The surface this nanobody covers is a stretch of beta strands flanked by helices, with glutamates and lysines set among a few hydrophobic side chains. It belongs to a bacterial nucleoid-associated protein of the YbaB/EbfC family.

Target sequence: MFDKIKDLYHLKKQASALQKELSETIIEVTSPDDLIKVEMSCDQKVKSIHIDASYLDPSRQENLELQLKNVLASALSQSQQVAANKMKEMGGLEGLMGGM

Starting nanobody: QVQLVESGGGLVQAGGSLRLACIASGRTSSIYVMAWFRQAPGKEREFVAAIRWTFGRPYYGESVKGRFTISRDNAKNTVYLQMNRLKPEDTAVYFCAAADYKYVNYSRPEDYDFWGQGTQVTVSS

Predicted complex (target, then binder):
Amino acid sequence: MFDKIKDLYHLKKQASALQKELSETIIEVTSPDDLIKVEMSCDQKVKSIHIDASYLDPSRQENLELQLKNVLASALSQSQQVAANKMKEMGGLEGLMGGM
Amino acid sequence: QVQLVESGGGLVQAGGSLRLACIASGRTSSIYVMAWFRQAPGKEREFVAAIRWTFGRPYYGESVKGRFTISRDNAKNTVYLQMNRLKPEDTAVYFCAAADYKYVNYSRPEDYDFWGQGTQVTVSS
């Protein structure tokens, strides 16, 4: 009984530490045309977006929408890669599941 | 290849203000993040503030949020720390740090590759 309670407590602490690490790890991703930039934490939260003022021209709306889709997709993909790498560094799934 | 030099430290009374500056030189085009850390005697280094070199919002340690403001002047390769409403517990050596890597845990000293020598800030009651 006490060993199972200790094991659950340690697993919960490890998961909390990983979540804290991911929330504090920030990436910057840029659209292919270099005119849109996204700052995202690796728990997949968008922190800021920069759009070049040249995109405030109404004639450029379709290009803006395309580049924004691309940069957001890239940010999500890169944040997932960083999260996977950090999970491995912290003992990965083996550590979270209590050893194998 | 990156040198960081802090300035602006000194003695100030509680409730007062100081502005620190950190001038970067060398291969500054490789910098992604600049940060301030502080270390009081007998304590571990504490994260104070960080800012990305290109864009984005600053990040602050919980103990300084609302009182300190980090800013940058990329033309001068300089990062500033405006410290308002200073308290005796803000007394420490303040270090400037820089990271040349795209992703950074901003509060983790091990993620920063370059460090200044530090500047002393002393807040008297």
């Amino acid at each position: 009984m006490f060993d199972k309670i200790k094991d659950l407590y340690h697993l919960k602490k490890q998961a909390s530490a990983l979540q804290k690490e991911l929330s504090e790890t920030i990436i910057e991703v840029t659209s292919p045309d270099d005119l849109i930039k996204v700052e995202m934490s690796c728990d997949q939260k968008v922190k800021s977006i920069h759009i070049d003022a040249s995109y405030l021209d109404p004639s450029r709306q379709e290009n803006l929408e395309l580049q924004l889709k691309n940069v957001l997709a890239s940010a999500l993909s890169q944040s997932q890669q960083v999260a996977a790498n950090k999970m491995k560094e912290m003992g990965g799934l083996e550590g979270l599941m209590g050893g194998m | 290849q990156v040198q960081l030099v802090e300035s602006g430290g000194g003695l100030v009374q509680a409730g007062g203000s100081l502005r620190l500056a950190c001038i970067a030189s060398g291969r500054t085009s490789s910098i992604y993040v600049m940060a301030w850390f502080r270390q009081a005697p007998g304590k571990e280094r504490e994260f104070v503030a960080a800012i990305r070199w290109t864009f984005g919002r600053p990040y602050y340690g919980e103990s300084v949020k609302g009182r300190f403001t980090i800013s940058r002047d990329n033309a001068k390769n300089t990062v500033y720390l405006q410290m308002n409403r200073l308290k005796p517990e803000d007394t420490a050596v303040y270090f400037c740090a820089a990271a040349d890597y795209k992703y950074v845990n901003y509060s983790r000293p091990e993620d920063y590759d370059f460090w200044g020598q530090g500047t002393q800030v002393t807040v008297s009651s």

Residues are numbered sequentially along each chain, without an antibody numbering scheme. All structures and outcomes here are computed, and none is measured.

At the start, the binder's CDR3 runs along the target's Glu24 and Ile26, pairing backbone to backbone, while CDR2 lies across Glu28, Lys37 and Glu39. Each round mutates the template, meaning the best design so far, and is compared with it.

Problem: True or false: Tyr59Phe, in CDR2, would boost the binder's predicted affinity for the target.

Solution: False; predicted affinity goes down, and the template stays. Tyr59 rests against the target's Ile26 and Glu39 and hydrogen-bonds to that glutamate. Phenylalanine keeps the ring but lacks the hydroxyl, which may be the costly loss. The variant cannot be placed reliably, so its contacts are unknown.

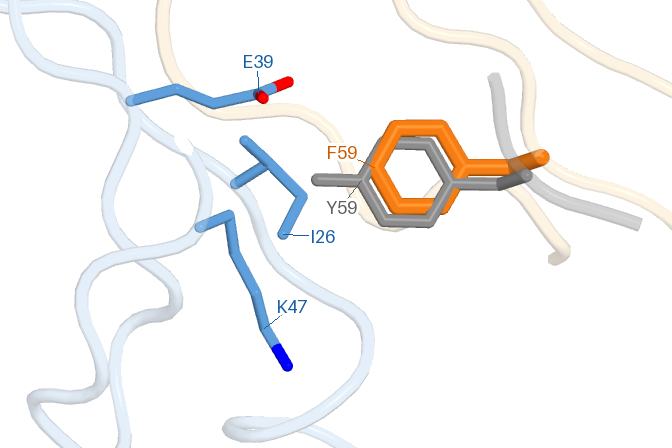
Tyr59Phe beside the target's Ile26, Glu39 and Lys47, with the old side chain gray, the new one orange and target residues blue. These views use one predicted model apiece and draw its polar contacts as dashes; the text counts only contacts that most of the models share.

Problem: Does Tyr59Leu make the modelled association less stable?

Solution: Yes, the modelled association becomes less stable, and the mutation is dropped. Leucine offers a hydrophobic partner for the target's Ile26, but has neither tyrosine's reach nor a group that can bond to Glu39. Again, no dependable binding position emerges.

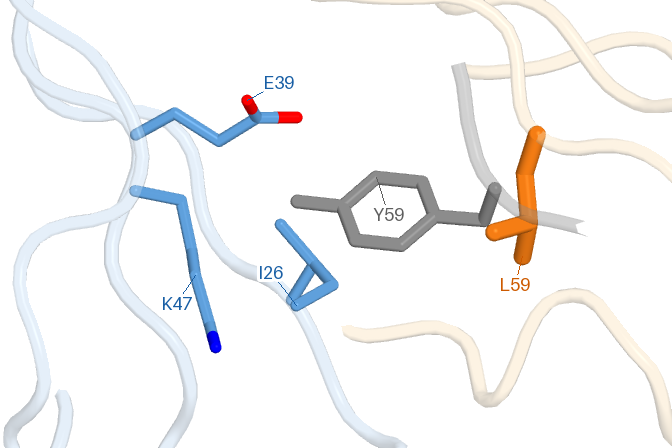
Tyr59Leu with the target's Ile26, Glu39 and Lys47.

Problem: Would you expect Ser107Leu, in CDR3, to make the binder stick better?

Solution: No, predicted binding stays roughly where it was, so serine remains. Its hydrogen bond to the target's Glu24 gives way to leucine leaning on the same residue. The added contact may offset the lost bond.

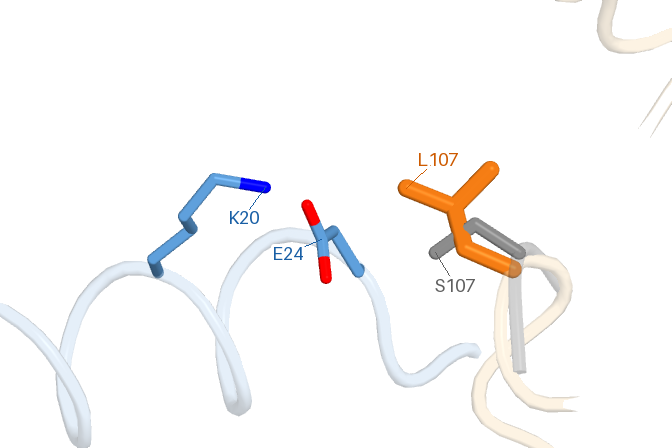
Ser107Leu near the target's Lys20 and Glu24.

Problem: Does Tyr103Ile, in CDR3, strengthen predicted binding?

Solution: Yes, it strengthens predicted binding and enters the template. Tyrosine touches the target's Thr25, Ile27 and Val82. Isoleucine keeps Ile27 and Val82, while the binder's Asn105 picks up Thr25. A compact, branched hydrocarbon plausibly fits this greasy patch between strand and helix better than a large ring with a polar tip.

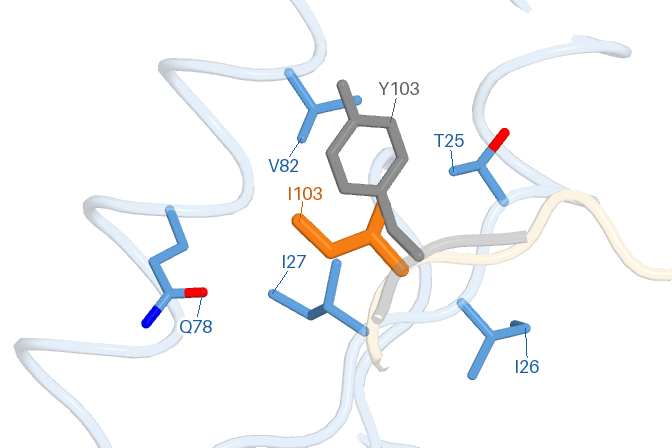
Tyr103Ile among the target's Thr25, Ile26, Ile27, Gln78 and Val82.

Problem: True or false: Phe55Leu, in CDR2, would raise computed affinity.

Solution: True, computed affinity goes up, and Leu55 is carried forward. Leucine retains the ring's contacts with the target's Lys37, Glu39, Ser48 and His50, giving up Glu28 and Val38.

The smaller side chain seems to let the loop resettle. The binder's Thr54 bonds to Glu28 and touches Lys37, and its Arg57 bonds to the backbone of the target's Lys47. Meanwhile, the binder's Arg52 loses its bond to the Ile26 backbone, and Tyr59 lets go of Glu39.

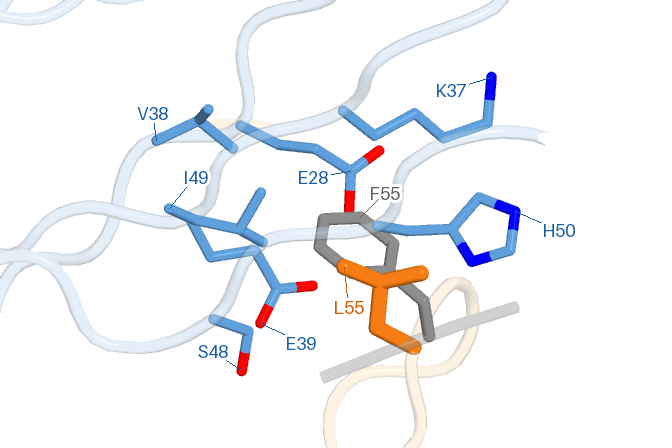
Phe55Leu with the target strand residues Glu28, Lys37, Val38, Glu39, Ser48, Ile49 and His50.

Problem: Is Tyr59Gln predicted to destabilize the complex?

Solution: Yes, the complex is predicted to be far less stable, and Tyr59 stays. In this template, tyrosine simply lies against the target's Ile26. Glutamine can hydrogen-bond but has no broad, flat face, and the variant finds no convincing placement. Together with the phenylalanine and leucine results, this suggests that the position needs both ring and hydroxyl.

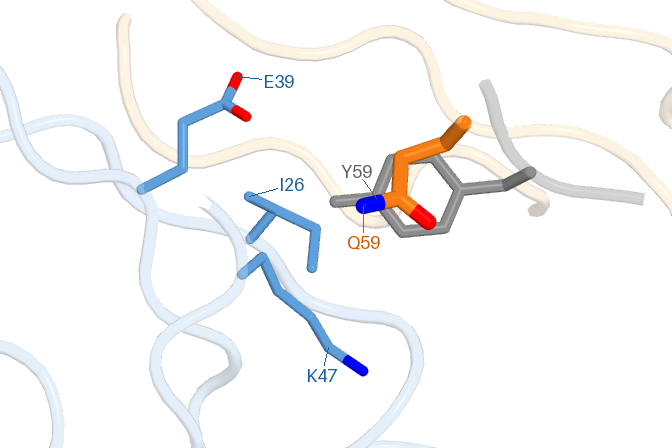
Tyr59Gln beside the target's Ile26, Glu39 and Lys47.

Problem: What is your view on Tyr32Phe + Val104Tyr + Tyr106Pro: should the binder hold on better?

Solution: No, predicted binding is far worse, and all three are discarded. In the template, Tyr32 of CDR1 only grazes the target's Glu28. Val104 pairs with the backbone of the target's Ile26, and Tyr106 pairs with that of Glu24 while covering both residues.

Proline has no amide hydrogen and restricts the backbone, so it could disrupt this pairing, and a tyrosine at 104 could crowd it. With combined mutations and no trustworthy pose, neither can be singled out.

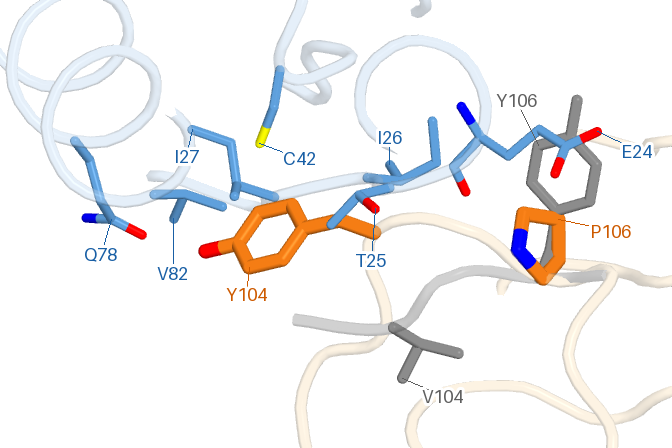
Val104Tyr + Tyr106Pro laid onto the template's pose, along the target's Glu24 to Ile27 and near Val82.

Problem: Does Arg52Ser + Lys102Thr tighten binding in the model?

Solution: Yes, modelled binding gets stronger, and the pair joins the template. Arg52 in CDR2 touches the target's Ile26 and forms salt bridges with Glu28 and Glu39; serine keeps just a hydrogen bond to Glu39. In CDR3, Lys102 skims Ile26 through Glu28, whereas threonine pairs backbone to backbone with Glu28.

The binder's Tyr32 also gains contact with Ile26 and bonds to the backbone of the target's Ile27 and Glu28, though Thr54 loses its Glu28 bond. Shorter side chains may allow a closer approach that outweighs the salt bridges, but the credit belongs to the pair.

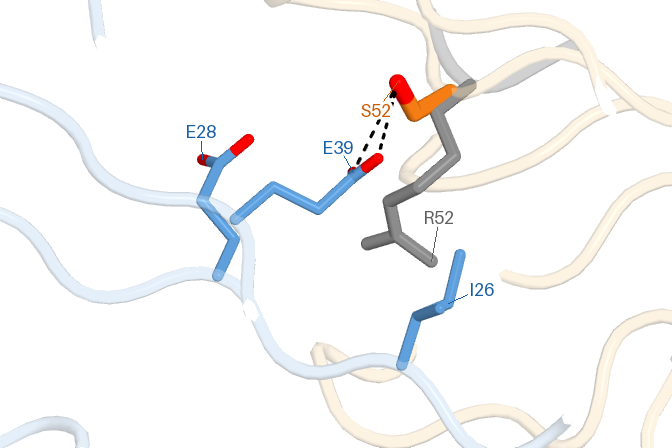
Arg52Ser facing the target's Ile26, Glu28 and Glu39.

Problem: True or false: Tyr32Asn + Ser107Gly would increase predicted affinity.

Solution: False; predicted affinity falls, and the template stands. Tyr32 here lies along the target's Ile26 to Glu28, bonding to that backbone and to Glu39. The shorter asparagine only brushes Glu28. Glycine at 107 gives up the bond to the target's Glu24 and hardly reaches it. Both changes strip away contact, and a new touch between the binder's Tyr59 and Glu39 apparently cannot compensate.

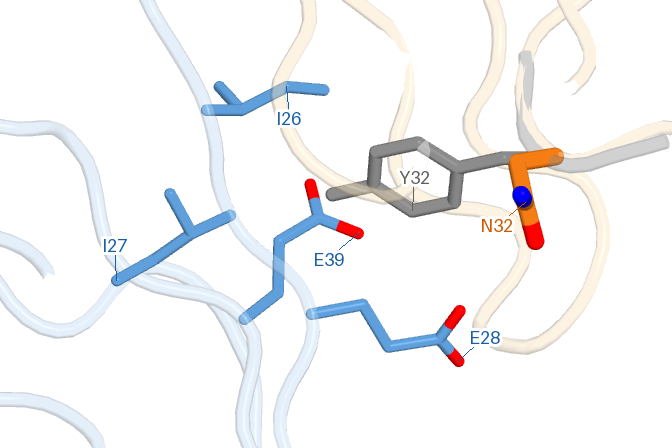
Tyr32Asn with the target's Ile26, Ile27, Glu28 and Glu39.

Problem: Does Leu55Met + Tyr59Phe + Asn105Asp make the computed association less stable?

Solution: Yes, the computed association is much less stable, so none is kept. The variant's position is too uncertain to read contacts from. In the template, Leu55 sits over the target's Lys37 to Glu39, Ser48 and His50; Tyr59 touches Ile26 and Lys47 and again bonds to Glu39; and Asn105 bonds to Glu21 beside Glu24.

Methionine is more flexible than leucine, Tyr59Phe has already fared worse alone, and aspartate brings negative charge toward the target's glutamates. Any of these could contribute.

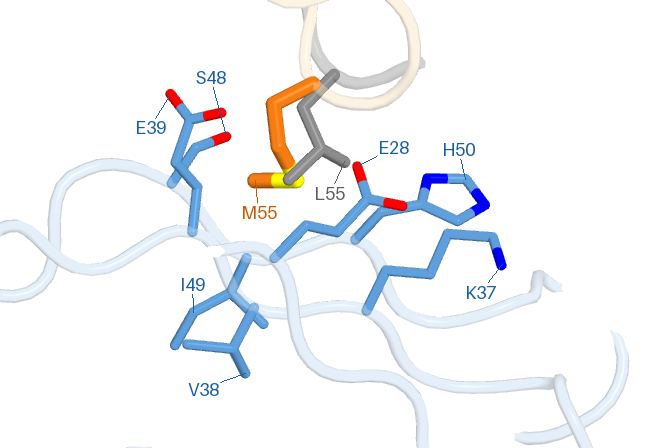
Leu55Met laid onto the template's pose, near the target's Glu28, Lys37, Glu39, Ser48 and His50.

Problem: Would you expect a better grip from Thr54Arg + Arg57Thr + Tyr101Ser?

Solution: Yes, predicted binding improves, and all three go into the template. Thr54 touches the target's Lys37; arginine keeps that contact and adds a salt bridge to Glu28. Arg57 bonds to the backbone of the target's Lys47 but sits near its positive charge, whereas threonine bonds to Glu39. Position 101 in CDR3 makes no lasting contact either way.

The binder's Leu55 gains Glu28, while Tyr32 loses Ile26 and its bonds to the target backbone. Better-matched charges in CDR2 are a likely explanation, although no mutation is tested alone.

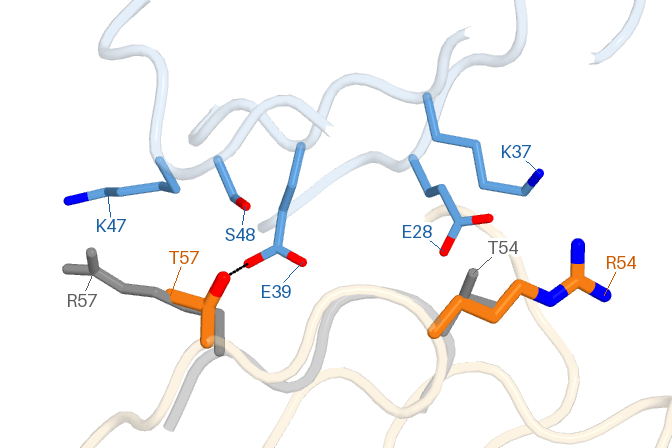
Thr54Arg + Arg57Thr with the target's Glu28, Lys37, Glu39, Lys47 and Ser48.

Problem: Is Ser52Tyr + Thr102Trp predicted to strengthen binding?

Solution: No, predicted binding gets weaker, and the small residues stay. Tyrosine replaces serine's bond to the target's Glu39 with packing against Ile26 and Glu39. Tryptophan keeps the backbone pairing with Glu28 and reaches the target's Ile27 and Gln78.

The binder's Leu55 trades Glu28 for the target's Ile49, and Asn105 gains Thr25, but Tyr59 loses both its Glu39 bond and its Lys47 contact. The added bulk may push neighbors out of better positions.

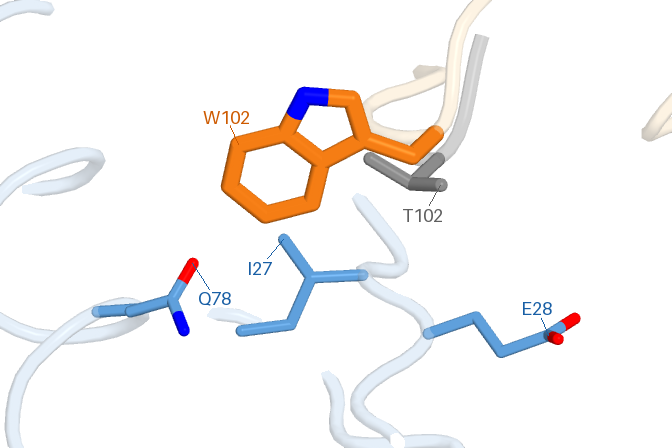
Thr102Trp beside the target's Ile27, Glu28 and Gln78.

Problem: True or false: Glu110Asp, in CDR3, would boost modelled affinity.

Solution: False; modelled affinity stays level, and Glu110 is retained. Neither residue keeps up any contact with the target, and the charge is the same, so little changes at the interface.

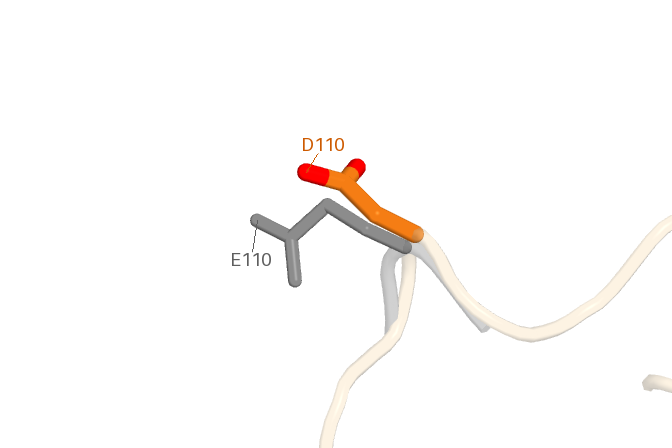
Glu110Asp, with no target residue close enough to draw.

Problem: Does Tyr106Glu make the predicted complex less stable?

Solution: Yes, predicted stability drops, and Tyr106 remains. Glutamate preserves the backbone bond and contact with the target's Glu24 but no longer covers Ile26. Farther off, the binder's Arg54 stops lying against Glu28, and Leu55 leaves Glu39. Uncovering a hydrophobic side chain while placing an acid beside an acid probably accounts for the drop.

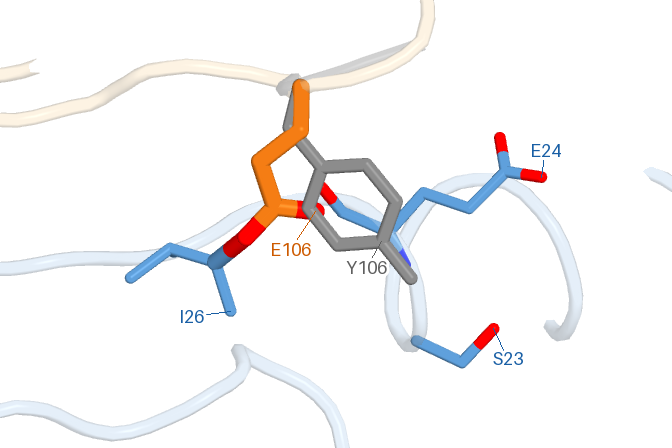
Tyr106Glu with the target's Ser23, Glu24 and Ile26.

Problem: Do you think Tyr32Thr + Met34Val, in CDR1, improves predicted binding?

Solution: No, predicted binding stays about where it was, and the template is unchanged. Tyr32 rests on the target's Glu28, which threonine scarcely reaches, and the binder's Leu55 also loses Glu28. Position 34 has no stable target contact in either form. Shrinking Tyr32 may cost little here because its bonds to the target backbone are already gone.

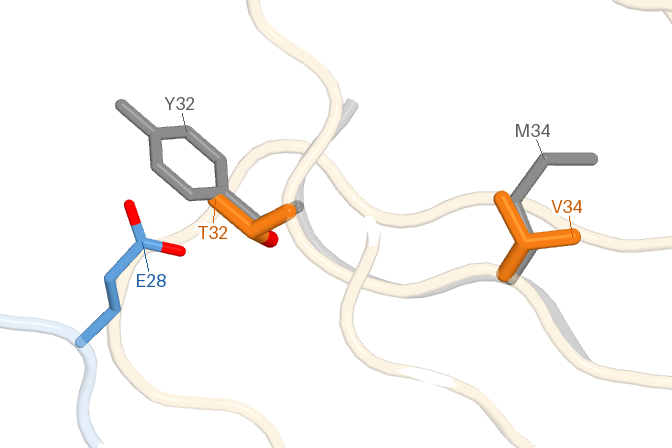
Tyr32Thr + Met34Val with the target's Glu28.

Problem: Does Arg108Lys, in CDR3, strengthen computed binding?

Solution: No, computed binding stays about the same, so Arg108 stays. Lysine keeps the salt bridge to the target's Glu21 and avoids arginine's close approach to the positive Lys86. That relief brings no clear gain, and either basic residue seems to serve.

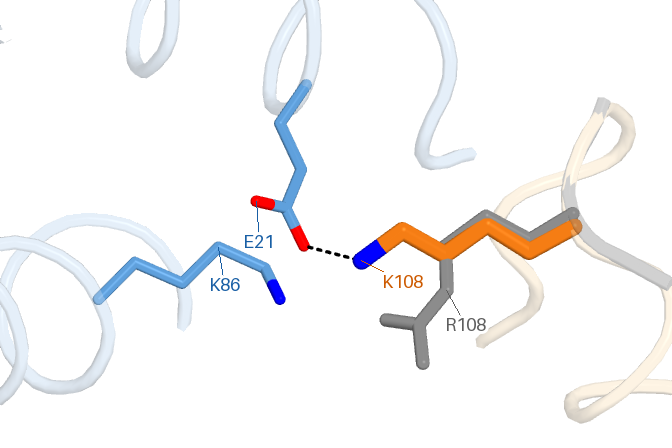
Arg108Lys with the target's Glu21 and Lys86.

The best design overall carries Arg52Ser + Thr54Arg + Phe55Leu + Arg57Thr + Tyr101Ser + Lys102Thr + Tyr103Ile. It is predicted to bind far better than the start, and its interface is modelled with confidence.

Final nanobody: QVQLVESGGGLVQAGGSLRLACIASGRTSSIYVMAWFRQAPGKEREFVAAISWRLGTPYYGESVKGRFTISRDNAKNTVYLQMNRLKPEDTAVYFCAAADSTIVNYSRPEDYDFWGQGTQVTVSS

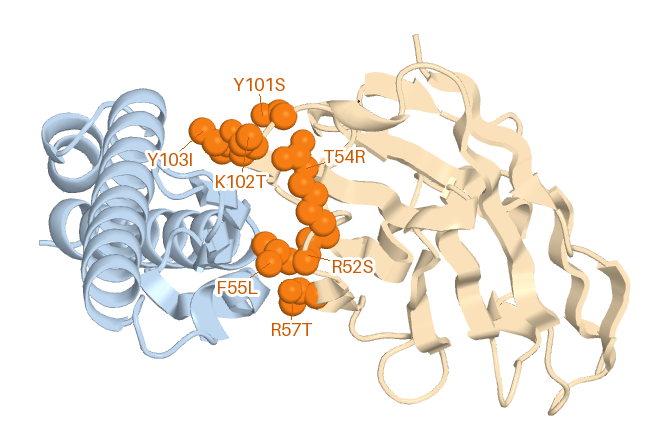
The final complex, with the target pale blue, the binder pale orange and side chains that differ from the start as orange spheres.

For this target, the predictions favor a CDR3 whose backbone pairs with the target's Glu24, Ile26 and Glu28, through binder positions 106, 104 and 102. Isoleucine at 103 suits the target's Ile27 and Val82, and tyrosine at 106 covers Ile26. The target's Glu21 is met by Asn105 and a positive side chain at 108.

In CDR2, they favor leucine at 55 over the target's strands and tyrosine at 59, which no tested substitute matches. Small hydroxyl residues at 52 and 57 bond to the target's Glu39, and arginine at 54 pairs with Glu28, though these three arrive only in combinations.

The predictions argue against replacing Tyr59, adding bulk at 52 and 102 together, or putting an acid at 106. With less certainty, they also discourage proline in the paired CDR3 segment, an acid at 105 and positive charge beside the target's Lys47.